The target is a GYD family protein from Archaea.

Target sequence: MPVYVILGRYTQEGVAKIKTSPEKREAAQKVFESIGGALKDFYHTLGQHDFVAVCEAPDEEAMMKALLIIARKGEVRTETLTAIPADKGAEILKDLP

Starting nanobody, numbered sequentially along the chain: QVQLQESGGGLVQAGDSLRLSCAASGRTSSTLSMGWFRQAPGKEREFVAGIFVANGKTHYADFVKGRFTISRDNVKNTVYLQMNSLKPEDTAVYYCAAHLLYFYDDDVDLDSYWGQGTQVTVSS

The two are predicted to dock like this:
């Protein structure tokens, strides 16, 4: 299943509600379930991003649905990277001269 | 408010087929997707297959590719899971789920509704 890495920052509203972050993570897991995906890993981060998540979704349409459902709450702003697992990347590299 | 009723479970032998059914009733107009999850004793509930209501697009967990097929009858508001080439590791309670998406001016809610579950037992 395609893998995505989400780089996140809290909005002012998201920071004001930071104590509910564990419940918000569970809600995000349900959103990914509803589109046939999964929330695989979540990390609080230091620096210009406040969190990083690793997730799976069947395709870009499903991923877009999940992101828009989450973003409509106005608590986070995200950037999403299409990701290739290291083992799959190694297989692709075997085809290079 | 949505009610889901599963049927079609039972005891079968490895290599057999089963067809599960899930009839949806109540307010189903906001349904984003329907699908099947399963839970074996002592394990977490896991996704099996799903279908988006608007366009009928399907998706499957990696472990079921090629063996199971999800479909939906829009007229009856019923989803089916055709399970072929069953293995003992498929033994679980299978739950139907419906995921409803409600839009508001400045928010969105996702509500998930679950059936009671139907037992599938696959003997070797």
């Amino acid at each position: 299943m395609p893998v995505y890495v989400i780089l996140g920052r809290y909005t002012q509203e998201g920071v004001a509600k930071i104590k509910t972050s564990p419940e918000k993570r569970e809600a995000a897991q349900k959103v990914f379930e509803s589109i046939g995906g999964a929330l695989k890993d979540f990390y609080h981060t230091l620096g210009q991003h406040d969190f990083v998540a690793v997730c799976e979704a069947p395709d870009e349409e499903a991923m877009m649905k999940a992101l828009l459902i989450i973003a409509r709450k106005g608590e986070v702003r995200t950037e999403t990277l299409t990701a290739i697992p290291a083992d799959k990347g190694a297989e692709i590299l075997k085809d290079l001269p | 408010q949505v009610q889901l009723q599963e049927s079609g479970g039972g005891l079968v032998q490895a290599g057999d087929s089963l067809r599960l059914s899930c009839a949806a009733s109540g307010r189903t107009s906001s349904t984003l997707s329907m699908g099947w999850f399963r839970q074996a004793p002592g394990k977490e509930r896991e996704f099996v297959a799903g279908i988006f209501v608007a366009n009928g697009k399907t998706h499957y967990a990696d472990f079921v590719k090629g063996r199971f097929t999800i479909s939906r009858d829009n007229v009856k508001n019923t989803v089916y899971l055709q399970m072929n080439s069953l293995k003992p590791e498929d033994t679980a309670v299978y739950y139907c789920a419906a995921h409803l998406l409600y839009f508001y001016d400045d928010d969105v809610d996702l509500d998930s509704y679950w059936g009671q579950g139907t037992q599938v037992t696959v003997s070797s």

All structures and binding outcomes here are computed predictions, not measurements.

## Position 52

What does F52Y do in the nanobody's CDR2? It is predicted to diminish binding. Phe52 rests against the target's Ile35 and Lys65, whereas the mutant cannot be placed reliably. The added hydroxyl may be a poor match for a largely nonpolar contact.

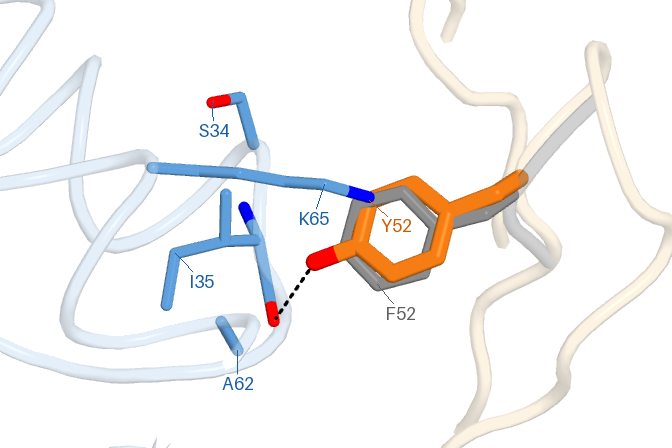
F52Y, with the old side chain in gray, the new one in orange, and target residues Ser34, Ile35, Ala62 and Lys65 in blue. These views use one predicted model apiece and draw its polar contacts as dashes; a bond that most other predictions lack is treated as absent in the text.

## Position 106

How does D106E, a longer acid in CDR3, fare? Predicted binding diminishes sharply. Asp106 only grazes the target's Arg72, yet the mutant has no dependable binding mode. So faint a contact does not explain the loss.

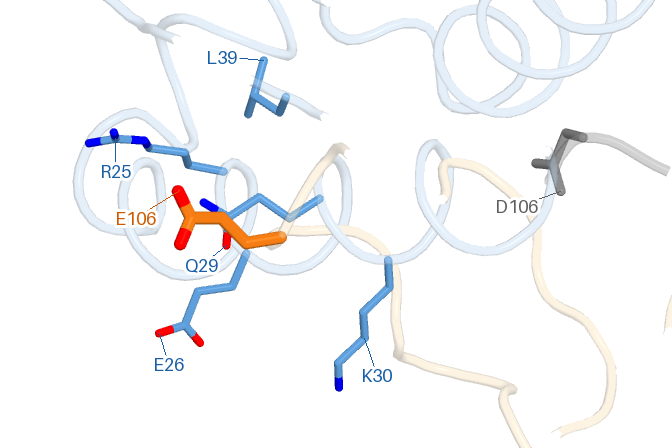
The D106E mutant laid onto the incumbent's pose, with target residues Arg25, Glu26, Gln29, Lys30 and Leu39.

## Position 109

What if D109N removes a charge from CDR3? This is predicted to diminish binding greatly, and the complex becomes uncertain. Asp109 makes only marginal contact with the target's Lys73, but it may supply an electrostatic attraction that a neutral amide cannot.

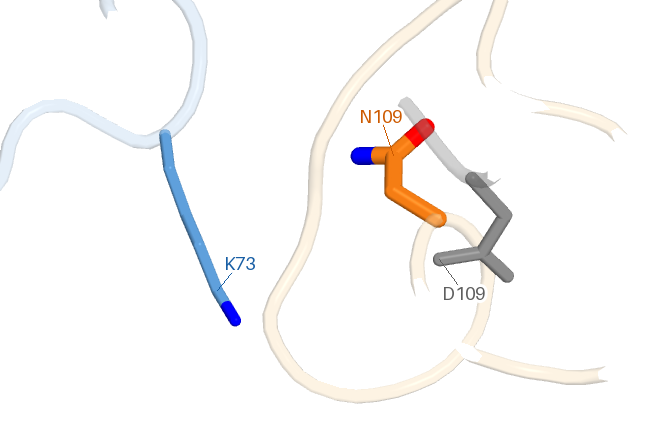
D109N beside the target's Lys73.

## Position 99

What comes of exchanging rings in CDR3 with H99F? The mutation is predicted to boost binding, and this mutant becomes the incumbent. His99 lies against the target's Ser34, while Phe99 reaches Glu33 as well. The larger, nonpolar ring probably covers this stretch of helix better.

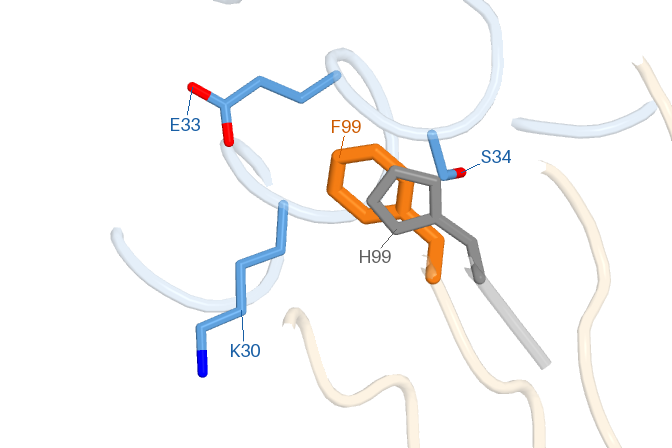
H99F with target residues Lys30, Glu33 and Ser34.

## Positions 32 and 57

How do two glutamines, L32Q in CDR1 and K57Q in CDR2, affect the design? Together they are expected to diminish binding severely. Leu32 brushes the target's Ser34 and Ile69, and Lys57 forms salt bridges with the target's Asp59 and Glu61. The mutant has no trustworthy placement. Losing the charge is a plausible cause, but the two mutations cannot be judged separately here.

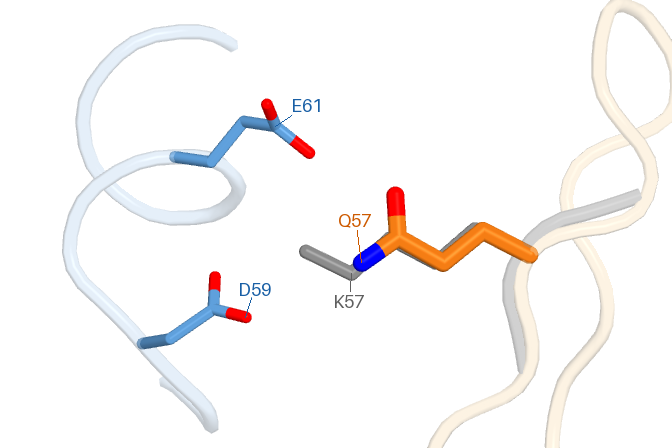
K57Q, with the mutant laid onto the incumbent's pose, and target residues Asp59 and Glu61.

## Position 106 again

What about an aromatic ring in CDR3, through D106F? A large drop in binding is predicted. Asp106 has no consistent target partner in the incumbent, and the mutant's position is unresolved, so contacts offer no explanation. Since glutamate also fares badly, aspartate may help shape the loop.

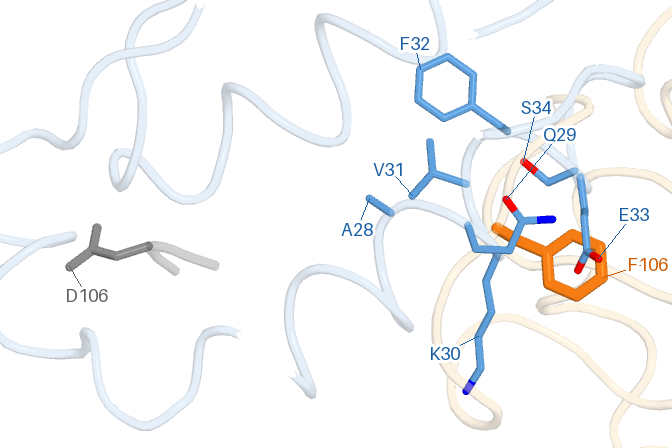
The D106F mutant laid onto the incumbent's pose, with target residues Ala28 through Ser34.

## Position 57 alone

What happens with K57S, a short, neutral side chain in CDR2? It is predicted to diminish binding. Salt bridges to the target's Asp59 and Glu61 give way to a glancing contact with its Lys65. This acidic patch appears to favor a long, positively charged partner.

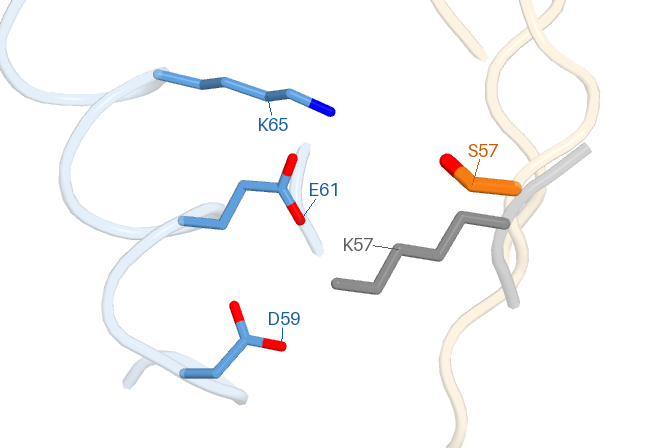
K57S with target residues Asp59, Glu61 and Lys65.

## Position 52 again

How does F52Y behave now that the binder carries Phe99? Once more, predicted binding diminishes. This time Tyr52 keeps phenylalanine's contacts with the target's Ile35 and Lys65, although the binder's Val108 loses its packing against target Lys73. Both comparisons favor the ring without a hydroxyl.

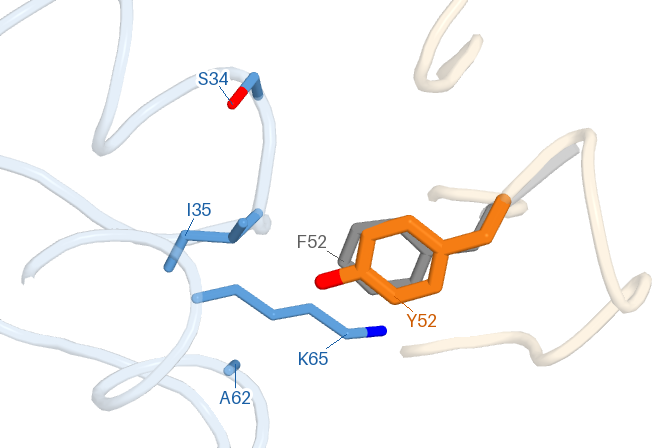
F52Y among target residues Ser34, Ile35, Ala62 and Lys65.

## Position 110

Does moving a branch point in CDR3 with L110I matter? It does: the mutation is predicted to diminish binding. Leu110 touches the target's Lys30, Val31 and Ser34, and Ile110 trades the last of these for Ile69. Elsewhere, the binder's Leu101, Phe103 and Val108 lose packing against target Ile69, Arg72 and Lys73, respectively, while binder Asp107 gains some against Lys73. Branching nearer the backbone may shift how the loop sits.

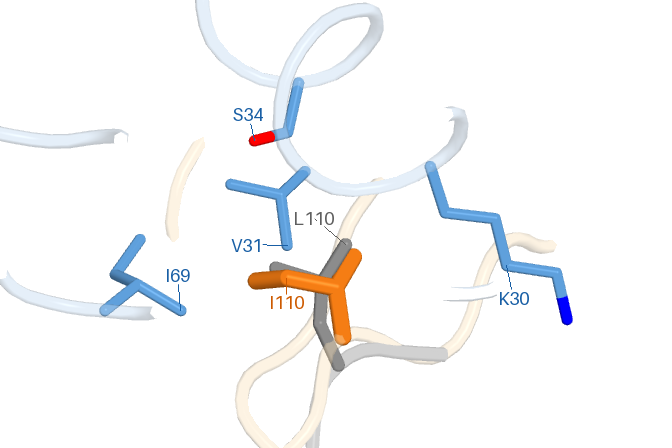
L110I with target residues Lys30, Val31, Ser34 and Ile69.

## Position 33

What does the extra methyl group of S33T do in CDR1? Binding is expected to diminish. Thr33 retains serine's hydrogen bond to the backbone of target Ser34 and adds packing against that residue. The contacts leave the result unexplained, and show that touching more of the target need not help.

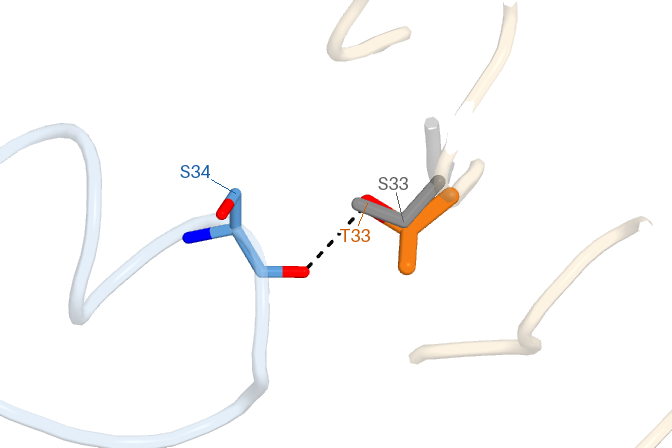
S33T next to the target's Ser34.

## Positions 108 and 110

What follows from pairing V108T with L110G in CDR3? The pair is predicted to diminish binding steeply, leaving no well-defined complex. In the incumbent, Val108 leans on the target's Arg72 and Lys73, with a backbone hydrogen bond to the latter, and Leu110 covers the target's Lys30, Val31 and Ser34. Glycine removes that side chain and may loosen the loop, though either mutation could contribute.

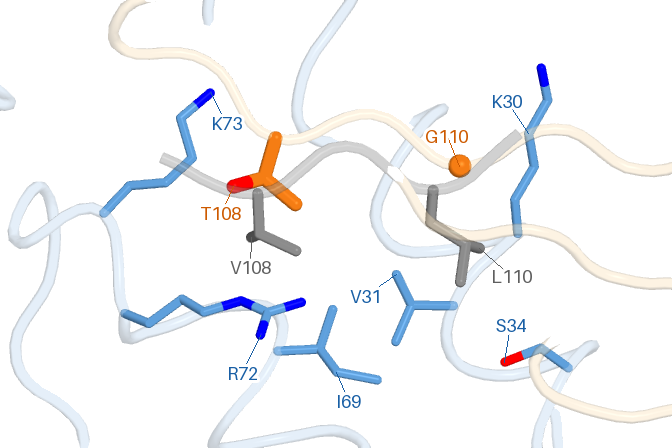
V108T and L110G with target residues Lys30, Val31, Ser34, Ile69, Arg72 and Lys73.

## Position 32 alone

How does CDR1 respond to L32I? The swap diminishes predicted binding. Leucine and isoleucine both just skim the target's Ser34 and Ile69, so the contacts give no clear reason for the difference.

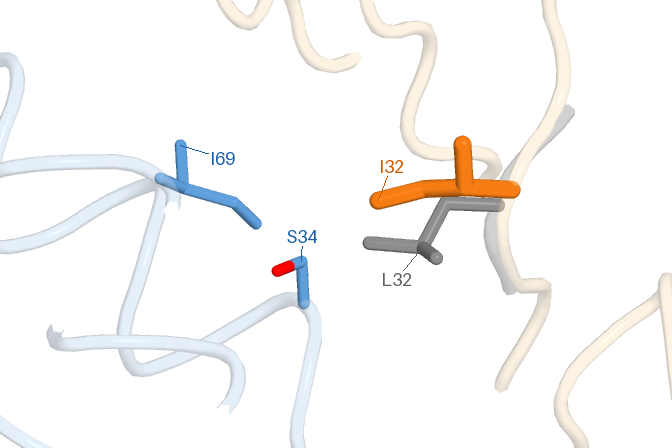
L32I with target residues Ser34 and Ile69.

## Position 103

What is the effect of enlarging a CDR3 ring with F103W? A boost in binding is predicted, and Trp103 joins Phe99 in the incumbent. Where Phe103 meets the target's Arg72, tryptophan spans both Arg72 and Leu68. Its broad face probably suits the flat end of arginine and the nonpolar leucine. The binder's Phe99 also gains contact with target Lys30, and binder Asp105 gains a backbone hydrogen bond to Arg72.

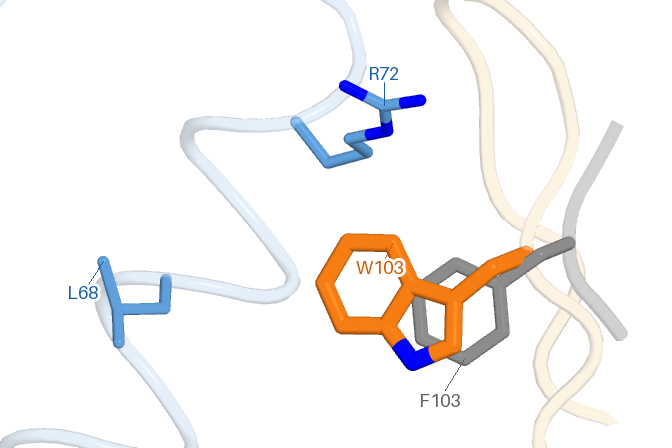
F103W with target residues Leu68 and Arg72.

## Positions 32 and 108

Where does combining L32F in CDR1 with V108T in CDR3 lead? The combination is predicted to boost binding, and both mutations are carried forward. Unlike the lightly engaged leucine, Phe32 settles against the target's Ser34, Ile35, Lys65 and Ile69. Thr108 gives up valine's packing against target Ile69 and Lys73, but still rests on Arg72, adds a hydrogen bond to it, and keeps the backbone bond to Lys73.

The binder's Asp109 also gains a salt bridge to target Lys73, while binder Phe99 and Ser112 lose contact with target Lys30. Fuller packing and new polar bonds could both help, so neither mutation gets sole credit.

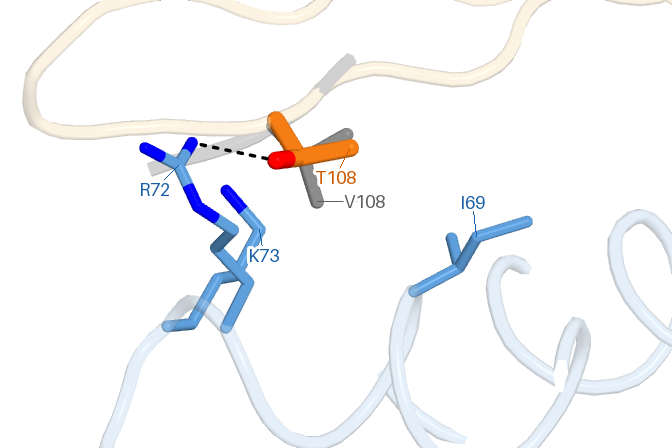
V108T with target residues Ile69, Arg72 and Lys73.

## Leucine at 99

What if F99L replaces a CDR3 ring with a branched chain? Predicted binding is greatly diminished. Phe99 lies across the target's Glu33 and Ser34, but the leucine mutant cannot be positioned with confidence. Hydrophobicity alone seems insufficient here, and a flat ring may be what fits.

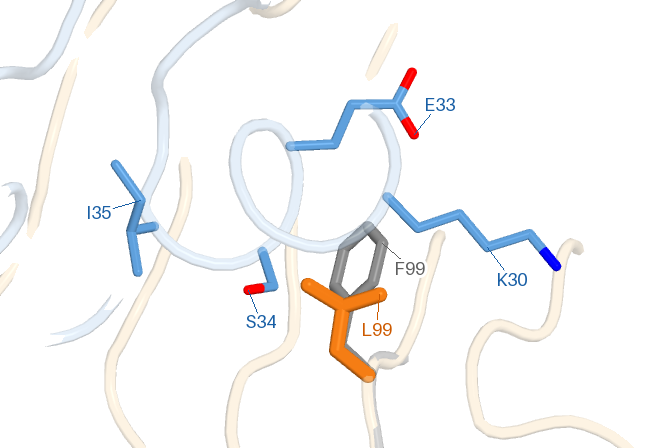
The F99L mutant laid onto the incumbent's pose, with target residues Lys30, Glu33, Ser34 and Ile35.

## Threonine at 32

How does the design take F32T in CDR1? This mutation is predicted to diminish binding substantially. Threonine holds none of the ring's contacts with the target's Ser34, Ile35, Lys65 and Ile69. In CDR3, Asp105 loses its backbone hydrogen bond to target Arg72, and Asp109 its salt bridge to target Lys73. Phe32 may therefore both fill space and steady the neighboring loop.

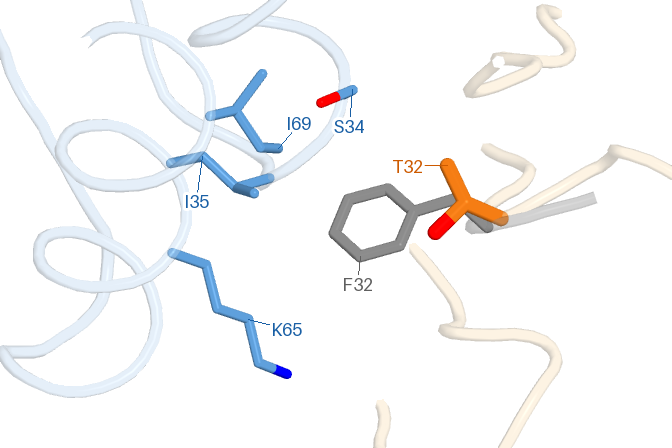
F32T with target residues Ser34, Ile35, Lys65 and Ile69.

## Arginine at 99

What does a positive charge in CDR3, from F99R, bring? It is expected to diminish binding drastically. Phe99 sits against the target's Glu33 and Ser34, and although arginine could in principle pair with the glutamate, no reliable complex emerges. This site appears to reward ring packing more than opposite charge.

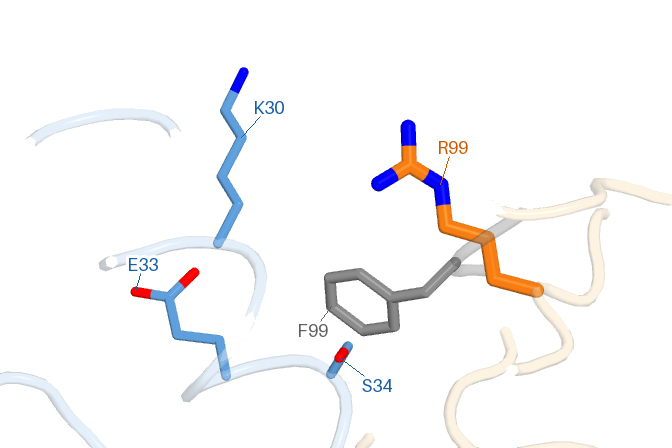
F99R with target residues Lys30, Glu33 and Ser34.

## What this target wants

The best design carries L32F, H99F, F103W and V108T, which together are predicted to boost binding greatly over the starting nanobody.

Its sequence: QVQLQESGGGLVQAGDSLRLSCAASGRTSSTFSMGWFRQAPGKEREFVAGIFVANGKTHYADFVKGRFTISRDNVKNTVYLQMNSLKPEDTAVYYCAAFLLYWYDDDTDLDSYWGQGTQVTVSS

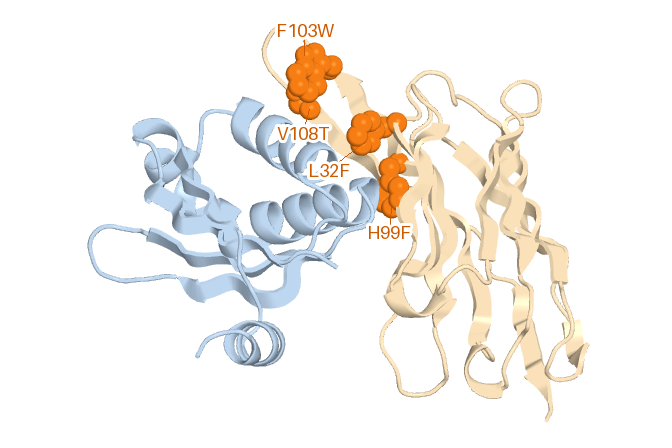
The whole final complex, with the target in pale blue, the binder in pale orange, and side chains that differ from the start as orange spheres.

The predictions favor aromatic side chains against the target's helices. On the binder, that means Phe32 and Phe52 by target Ile35 and Lys65, Phe99 over target Glu33 and Ser34, and Trp103 against target Arg72. Shape matters at smaller sites too: the binder's Leu110 is preferred to isoleucine, and its Ser33 to threonine.

Around this packing, the modelled interface pairs opposite charges. The binder's Lys57 meets target Asp59 and Glu61, while binder Asp107 and Asp109 meet target Lys73. Thr108 and the CDR3 backbone supply hydrogen bonds to target Arg72.

The predictions argue against neutralizing the binder's Lys57 or Asp109, adding a hydroxyl at 52, shrinking residue 32, or giving up the ring at 99. They also favor leaving its Asp106 alone, even though that residue makes little contact with the target.